Biochemist: What are the two sequences?

The target, a barstar (barnase inhibitor) domain-containing protein from Catenuloplanes: MTHVRPFLEVVVLDAVAASLRARGQRVVRLDASGWTEDGDFHREIAAALDFPDHYGGTLDALTDCLNDLVRQERAKDGLAVAFVGYDGFAEARPATARAALEIIGEWCAAAARHGQHLSCLVQPPIDAPA

The starting design, an 82-residue minibinder: MSKIKEAREMFKKLRKEFKKAFKKKGLSEDSGELDYEDFREAIKKVRPDFTDEEIKKLIDHYYEEGYIEFLIQLQIFILNNL

Predicted complex (target, then binder):
Amino acid sequence: MTHVRPFLEVVVLDAVAASLRARGQRVVRLDASGWTEDGDFHREIAAALDFPDHYGGTLDALTDCLNDLVRQERAKDGLAVAFVGYDGFAEARPATARAALEIIGEWCAAAARHGQHLSCLVQPPIDAPA
Amino acid sequence: MSKIKEAREMFKKLRKEFKKAFKKKGLSEDSGELDYEDFREAIKKVRPDFTDEEIKKLIDHYYEEGYIEFLIQLQIFILNNL
């Protein structure tokens, strides 16, 4: 996963999150350990990032809402999205769990090319290195 | 799946040894500075197969960028060398 930062332990992820917050960035931390369905992911990220009420709970809607955050300057000071306990969700819903990280990672990469500070932190990794 | 589980267990063991090394020297992980040989000995206890060159590259992150960055680079190294 390009531009997704993996962490073996939550304590290290939380230390990075604290460092980002100390630098003025917003860090949104989502506990994925109870997620068993696609709807759990969509409901939680929509609530955490204040997606509009018409959020359709699809990966296309996710992409649109993430792009709107940038357009609305809601991430101007930096934004990190952190997922902890993601392995259970990845086991239960492997396609959605992977696609979600790919979408968010591409979103972070696009922002970096334009000098914006968006990042995605995930614990634990869901892929072994090639 | 066992590769990631194995990496998590290895990283946990290493962090435990680092905690012991800091404590033995009366140092805090937050503000103390553990010397190179203490780090090297802690790493060698868990992974005697790591070369001195690899260990030096990892520990250099500690002195250049701090303990958190060292831990980040260590977990990346473990994941790449399963």

And where do they meet?

Structural biologist: The binder's first and fourth helices cover the target's stretch from Pro6 to Val16, along with its Asp87 and the segment from Gln123 to Asp127. Every structure and binding outcome here comes from prediction rather than measurement.

Biochemist: The first candidate is Phe11→Val, in the binder's first helix. Would it outcompete the starting design?

Structural biologist: No, it is predicted to lose. Phenylalanine lies against the target's Leu8, Glu9 and Val12. Valine keeps the first two but misses Val12, so it is probably too short to cover this hydrophobic patch.

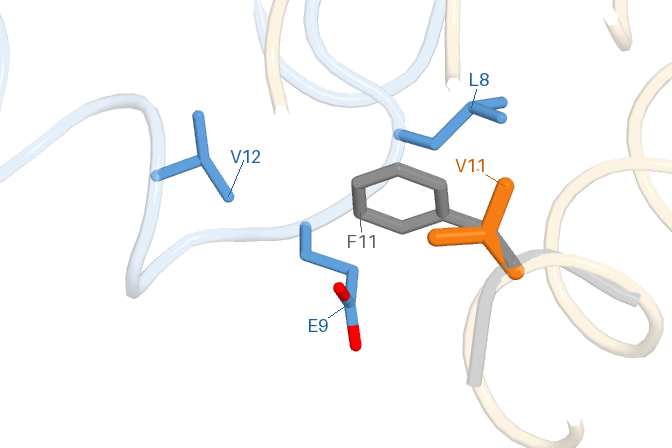
Phe11→Val beside the target's Leu8, Glu9 and Val12, with the old side chain gray, the new one orange and target residues blue. In every panel, a dashed line is a polar contact in that particular model; the text counts only contacts that most of the models share.

Biochemist: Can Phe11→Lys out-bind the starting design?

Structural biologist: No, it falls far short in the prediction, with no reliable placement on the target. Lysine could in principle pair with the target's Glu9, but putting a charge beside Leu8 and Val12 probably costs too much.

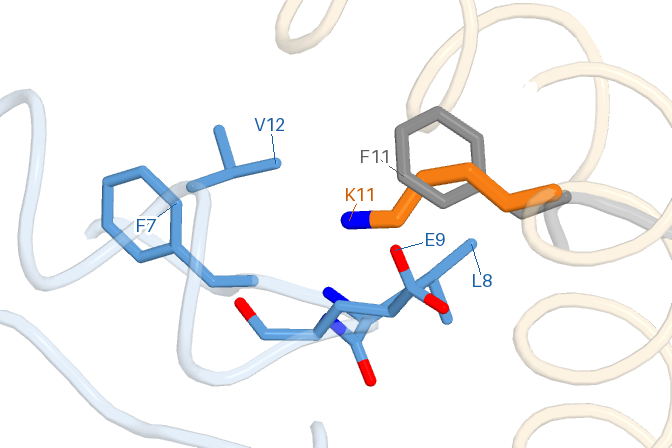
Phe11→Lys laid onto the earlier design's pose, near the target's Phe7, Leu8, Glu9 and Val12.

Biochemist: With Ile4→Met, Ala42→Val and Ile68→Pro together, is binding tightened or loosened?

Structural biologist: Greatly loosened, by the look of the model, which finds no convincing pose. Ile4 had rested on the target's Pro125, Ile126 and Asp127, and Ile68 on its Ala15, while Ala42 had no steady contact. I can't assign the loss to any one mutation.

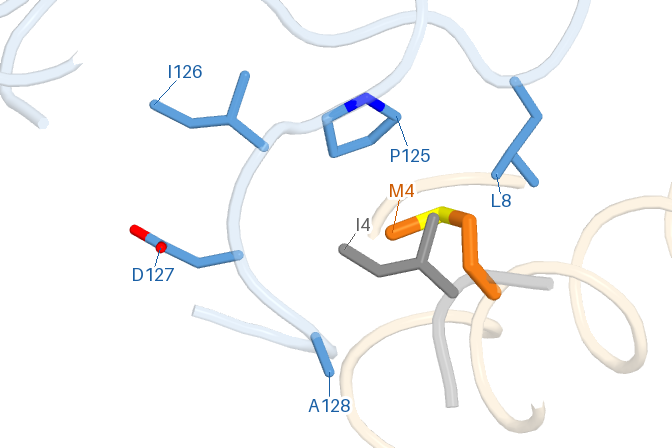
Ile4→Met near the target's Pro125, Ile126 and Asp127.

Biochemist: Would a candidate with Asp35→Ser, Ile72→Val and Gln75→Asn outcompete the starting design?

Structural biologist: Yes, it is expected to, and it becomes the best design so far. In the fourth helix, Asn75 keeps glutamine's hydrogen bonds to the backbone of the target's Pro6 and Leu8. Val72 only grazes the target's Arg5, Val12 and Val16, where isoleucine sat against Val16. Loop position 35 makes no steady contact either way. The binder's Ile78 now reaches the target's Leu8, so shorter side chains may let the helix settle differently, but no mutation can take sole credit.

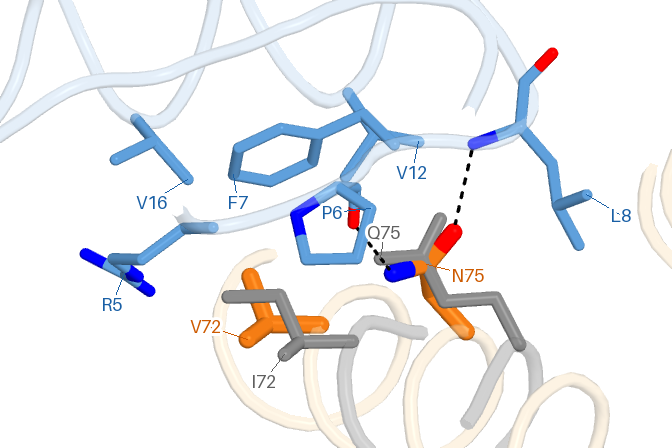
Gln75→Asn and Ile72→Val with the target's Arg5, Pro6, Phe7, Leu8, Val12 and Val16.

Biochemist: Can Arg15→Lys, in the first helix, out-bind that design?

Structural biologist: Yes, the prediction says it can, so it is carried forward. Lysine keeps the salt bridge to the target's Glu9 and lies along that residue, whereas arginine leaned on Val11. The binder's Val72 also settles onto the target's Val12 and Val16, though some other contacts fade. The slimmer cation may simply fit better.

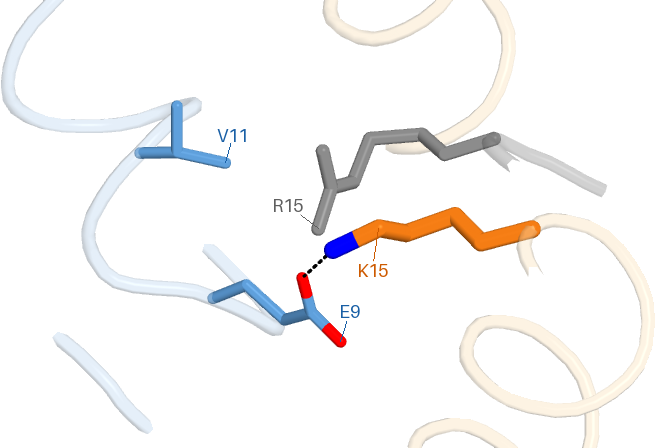
Arg15→Lys beside the target's Glu9 and Val11.

Biochemist: With Phe18→Leu and Lys24→Glu added, is binding tightened or loosened?

Structural biologist: Tightened, as modelled, and this is now the best design so far. Both positions are in the first helix, and neither touches the target steadily before or after, so the contacts don't explain the gain.

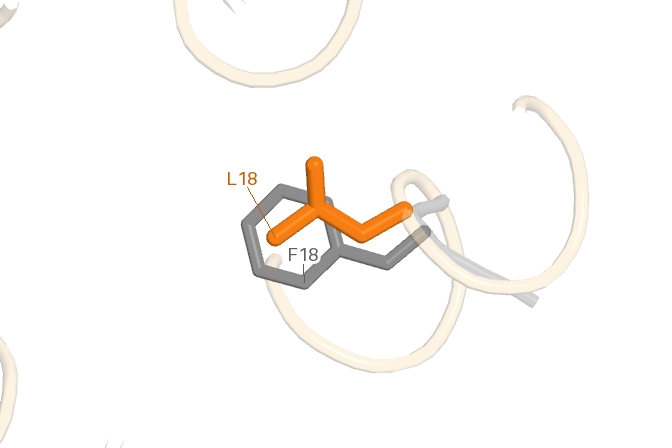
Phe18→Leu, with no target residue close enough to be drawn.

Biochemist: Would Asn75→Tyr outcompete the best design so far?

Structural biologist: No, it is predicted to lose heavily, with no dependable pose. Asparagine hydrogen-bonds to the backbone of the target's Pro6 and Leu8 while nestling against Phe7 and Val12. A bulky ring presumably cannot fit there or reproduce the amide's bonds.

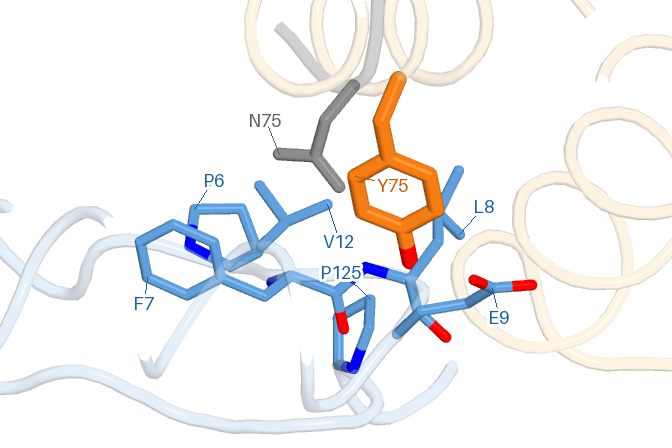
Asn75→Tyr laid onto the earlier design's pose, near the target's Pro6, Phe7, Leu8 and Val12.

Biochemist: Can the combination of Arg8→Thr, Lys12→His and Val72→Arg do better?

Structural biologist: No, its computed binding falls far short. Thr8 loses arginine's salt bridge to the target's Asp87 and only brushes Leu8 and Pro124. Arg72 gives up the target's Val16 and brings a positive charge near its Arg5. His12 gains a hydrogen bond to the target's Glu9, which lysine hardly reached, but that apparently cannot compensate.

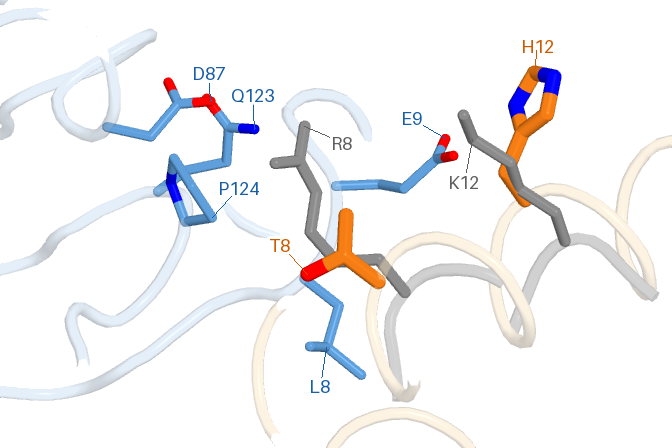
Arg8→Thr and Lys12→His with the target's Leu8, Glu9, Asp87 and Pro124.

Biochemist: With Ile4→Gln and Phe11→Gly, is binding tightened or loosened?

Structural biologist: Sharply loosened, the prediction suggests, and the pose becomes uncertain. Ile4 had lain on the target's Pro125 and Asp127. Glutamine is more polar, while glycine removes the ring covering the target's Leu8 and Val12 and tends to destabilize helices. Either could contribute.

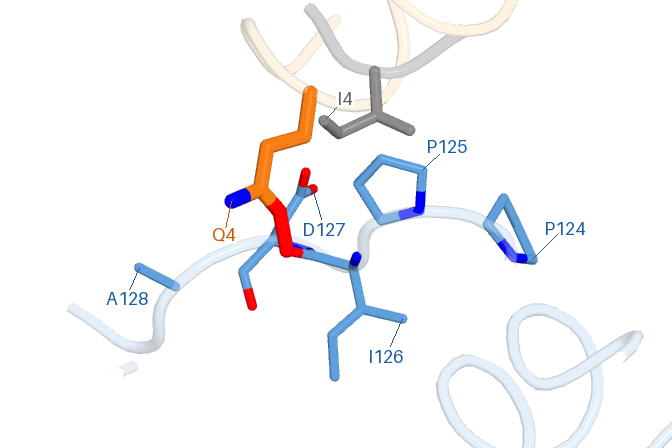
Ile4→Gln near the target's Pro124, Pro125, Ile126 and Asp127.

Biochemist: Would Ser2→Ala with Phe11→Tyr outcompete the best design so far?

Structural biologist: No, it is expected to lose. Tyrosine gains a hydrogen bond to the target's Glu9 but leaves Val12, as valine did. Alanine lacks the hydroxyl that bonds Ser2, in the binder's opening loop, to the target's Asp127, and the bond from Ile4's backbone to that residue goes too. The two mutations' effects can't be separated.

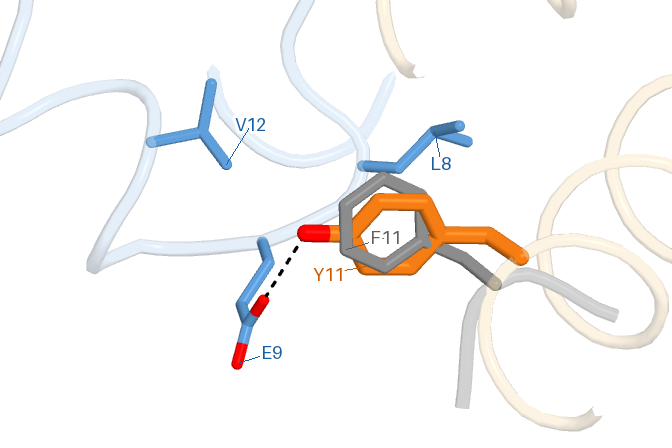
Phe11→Tyr beside the target's Leu8, Glu9 and Val12.

Biochemist: Can Val72→Tyr out-bind the best design so far?

Structural biologist: No, it falls far short in the model. Tyrosine leaves the target's Val12 and Val16 for Arg5 and Phe7, hydrogen-bonding to Arg5. Meanwhile the binder's Ser2 and Ile4 lose hold of the target's Asp127. I infer that the ring is too large for valine's niche and shifts the binder.

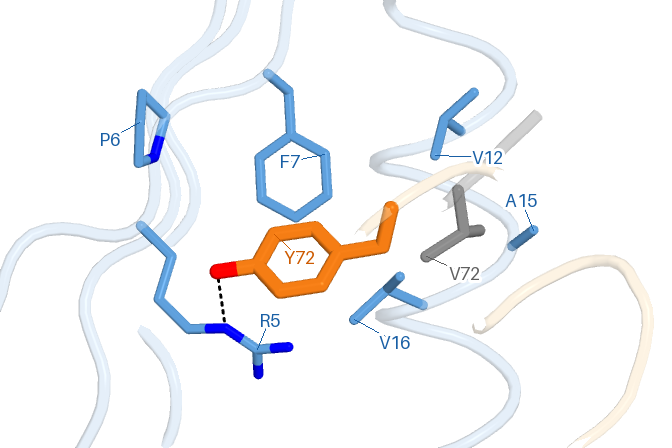
Val72→Tyr among the target's Arg5, Phe7, Val12 and Val16.

Biochemist: With Phe11→Arg, is binding tightened or loosened?

Structural biologist: Loosened a great deal, by the look of the prediction, with no trustworthy pose. Like lysine, arginine is long enough, but its charged tip is probably a poor substitute for a nonpolar ring against the target's Leu8 and Val12.

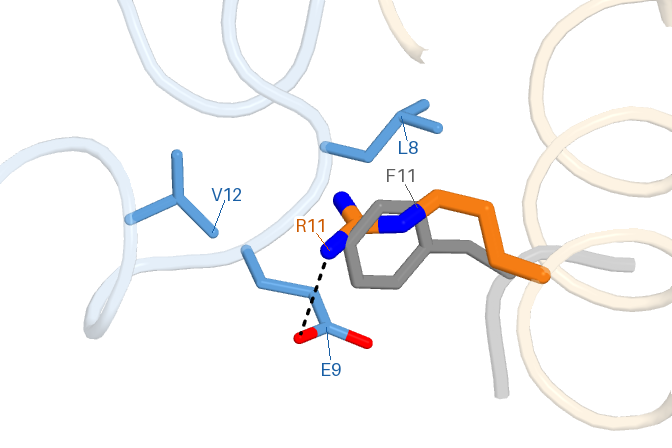
Phe11→Arg near the target's Leu8, Glu9 and Val12.

Biochemist: Would Ile4→Val with Val72→Asn outcompete the best design so far?

Structural biologist: No, it is predicted to lose badly. Val4 still meets the target's Pro125 and Asp127, but without the backbone hydrogen bond. Asn72 keeps the target's Val12 and drops Val16. A polar amide likely suits those valines poorly, though either mutation may be responsible.

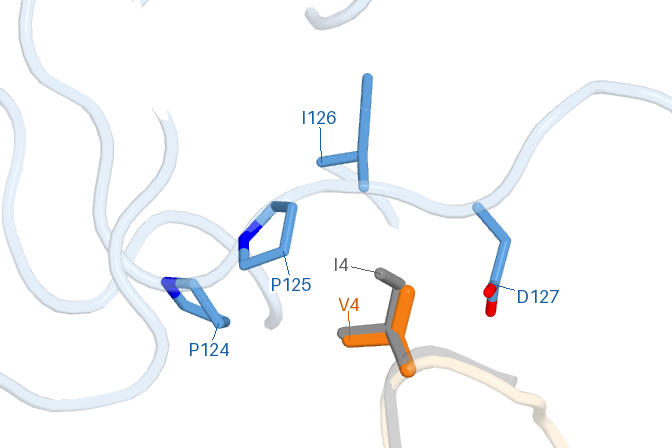
Ile4→Val beside the target's Pro125 and Asp127.

Biochemist: Can Ala7→Tyr with Lys15→Ile come out ahead?

Structural biologist: No, its modelled binding falls short. Tyr7, in the first helix, touches the target's Leu8 just as alanine did. Ile15 cannot form the salt bridge to the target's Glu9 and only skims Val11. The binder's Arg8 switches from the target's Asp87 to Glu9, so one ion pair appears to be serving where there were two.

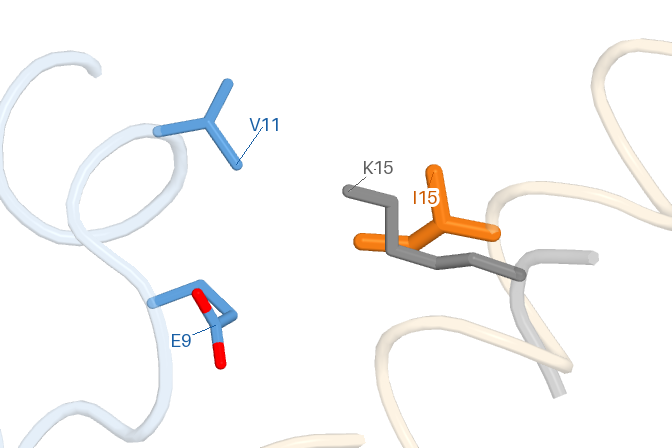
Lys15→Ile near the target's Glu9 and Val11.

Biochemist: With Phe11→Glu, is binding tightened or loosened?

Structural biologist: Much loosened, as computed. Glutamate still touches the target's Leu8 and Glu9, but it misses Val12 and probably repels Glu9. The binder's hydrogen bonds to the target's Asp127 also disappear. Neither sign of charge seems to suit position 11.

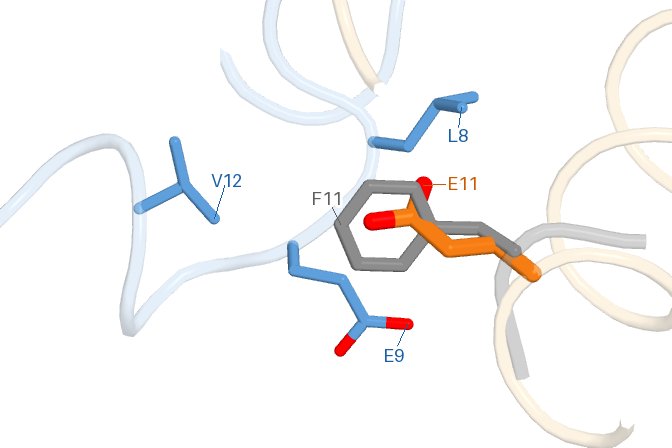
Phe11→Glu beside the target's Leu8, Glu9 and Val12.

Biochemist: Would Ile4→Met, Arg8→Ala and Ile68→Pro together outcompete the best design so far?

Structural biologist: No, that candidate is expected to lose. Ala8 forfeits the salt bridge to the target's Asp87 and the contact with Pro124. Met4 stays on the target's Pro125 and Asp127 but lacks the backbone bond. Pro68, like isoleucine here, scarcely reaches the target's Ala15. Since a pose survives, Met4 and Pro68 need not abolish docking, although they appeared in an earlier candidate that had no clear pose.

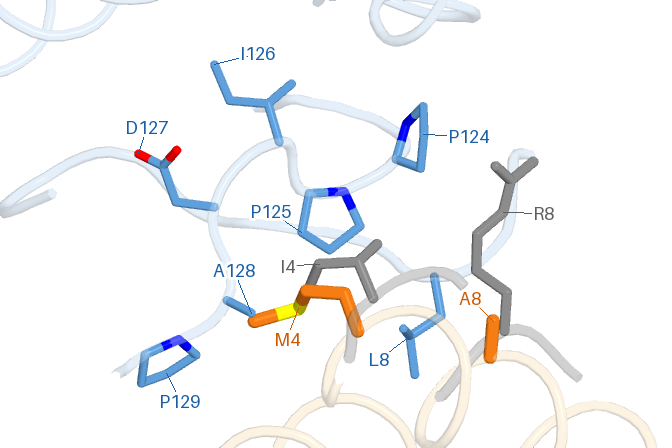
Ile4→Met and Arg8→Ala with the target's Leu8, Pro124, Pro125 and Asp127.

Biochemist: Can Leu79→Pro out-bind the best design so far?

Structural biologist: No, the prediction puts it far behind. Leucine covers the target's Pro6 and Leu8, while proline reaches only Leu8 and may distort the fourth helix, having no backbone NH to donate. The binder also loses its hydrogen bonds to the target's Asp127 and its salt bridge to Asp87.

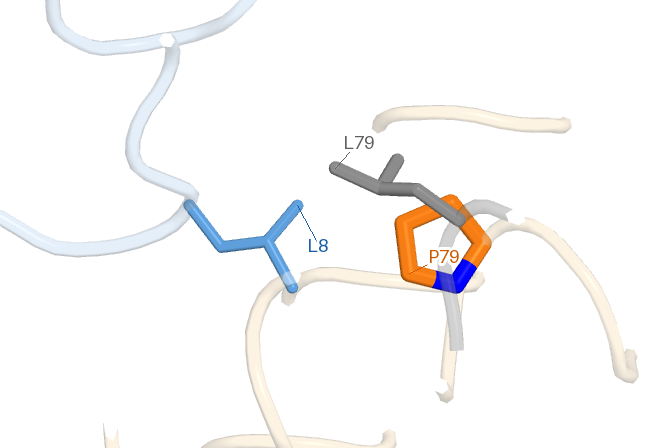
Leu79→Pro beside the target's Leu8, with the old binder laid onto the new pose.

Biochemist: So which design is best overall?

Structural biologist: The one carrying Arg15→Lys, Phe18→Leu, Lys24→Glu, Asp35→Ser, Ile72→Val and Gln75→Asn. It is predicted to bind far better than the starting design, with a confidently modelled interface.

Its sequence is: MSKIKEAREMFKKLKKELKKAFKEKGLSEDSGELSYEDFREAIKKVRPDFTDEEIKKLIDHYYEEGYIEFLVQLNIFILNNL

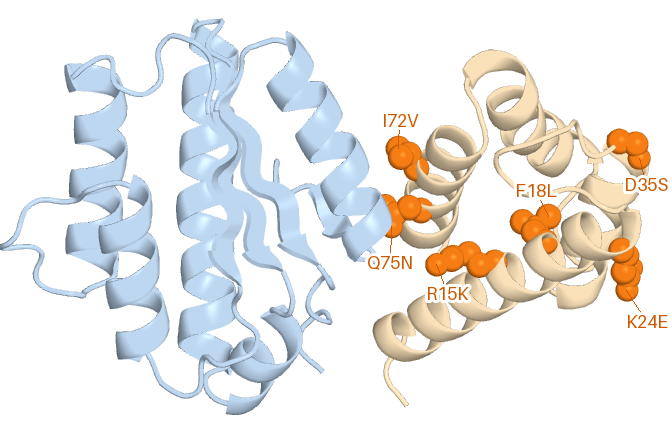
The whole final complex, with the target pale blue, the binder pale orange and side chains that differ from the start as orange spheres.

Biochemist: What does this target want from a binder?

Structural biologist: The predictions favor nonpolar cover for the target's Leu8, Val12 and Val16. On the binder, that means phenylalanine at 11, a compact aliphatic residue such as valine at 72 and leucine at 79, supported by Ala7 and Ile78. They also favor a small amide at 75 to bond with the target's backbone at Pro6 and Leu8.

Around that core, the preferred design pairs its Lys15 with the target's Glu9 and its Arg8 with Asp87, while its Ser2 and Ile4 hold the target's Asp127. The evidence for positions 2, 4 and 8 is weaker, since they change only alongside other mutations.

The predictions argue against charge or a short side chain at 11, tyrosine at 72 or 75, and proline at 79. Candidates that gain a hydrogen bond while uncovering the target's valines consistently come out behind.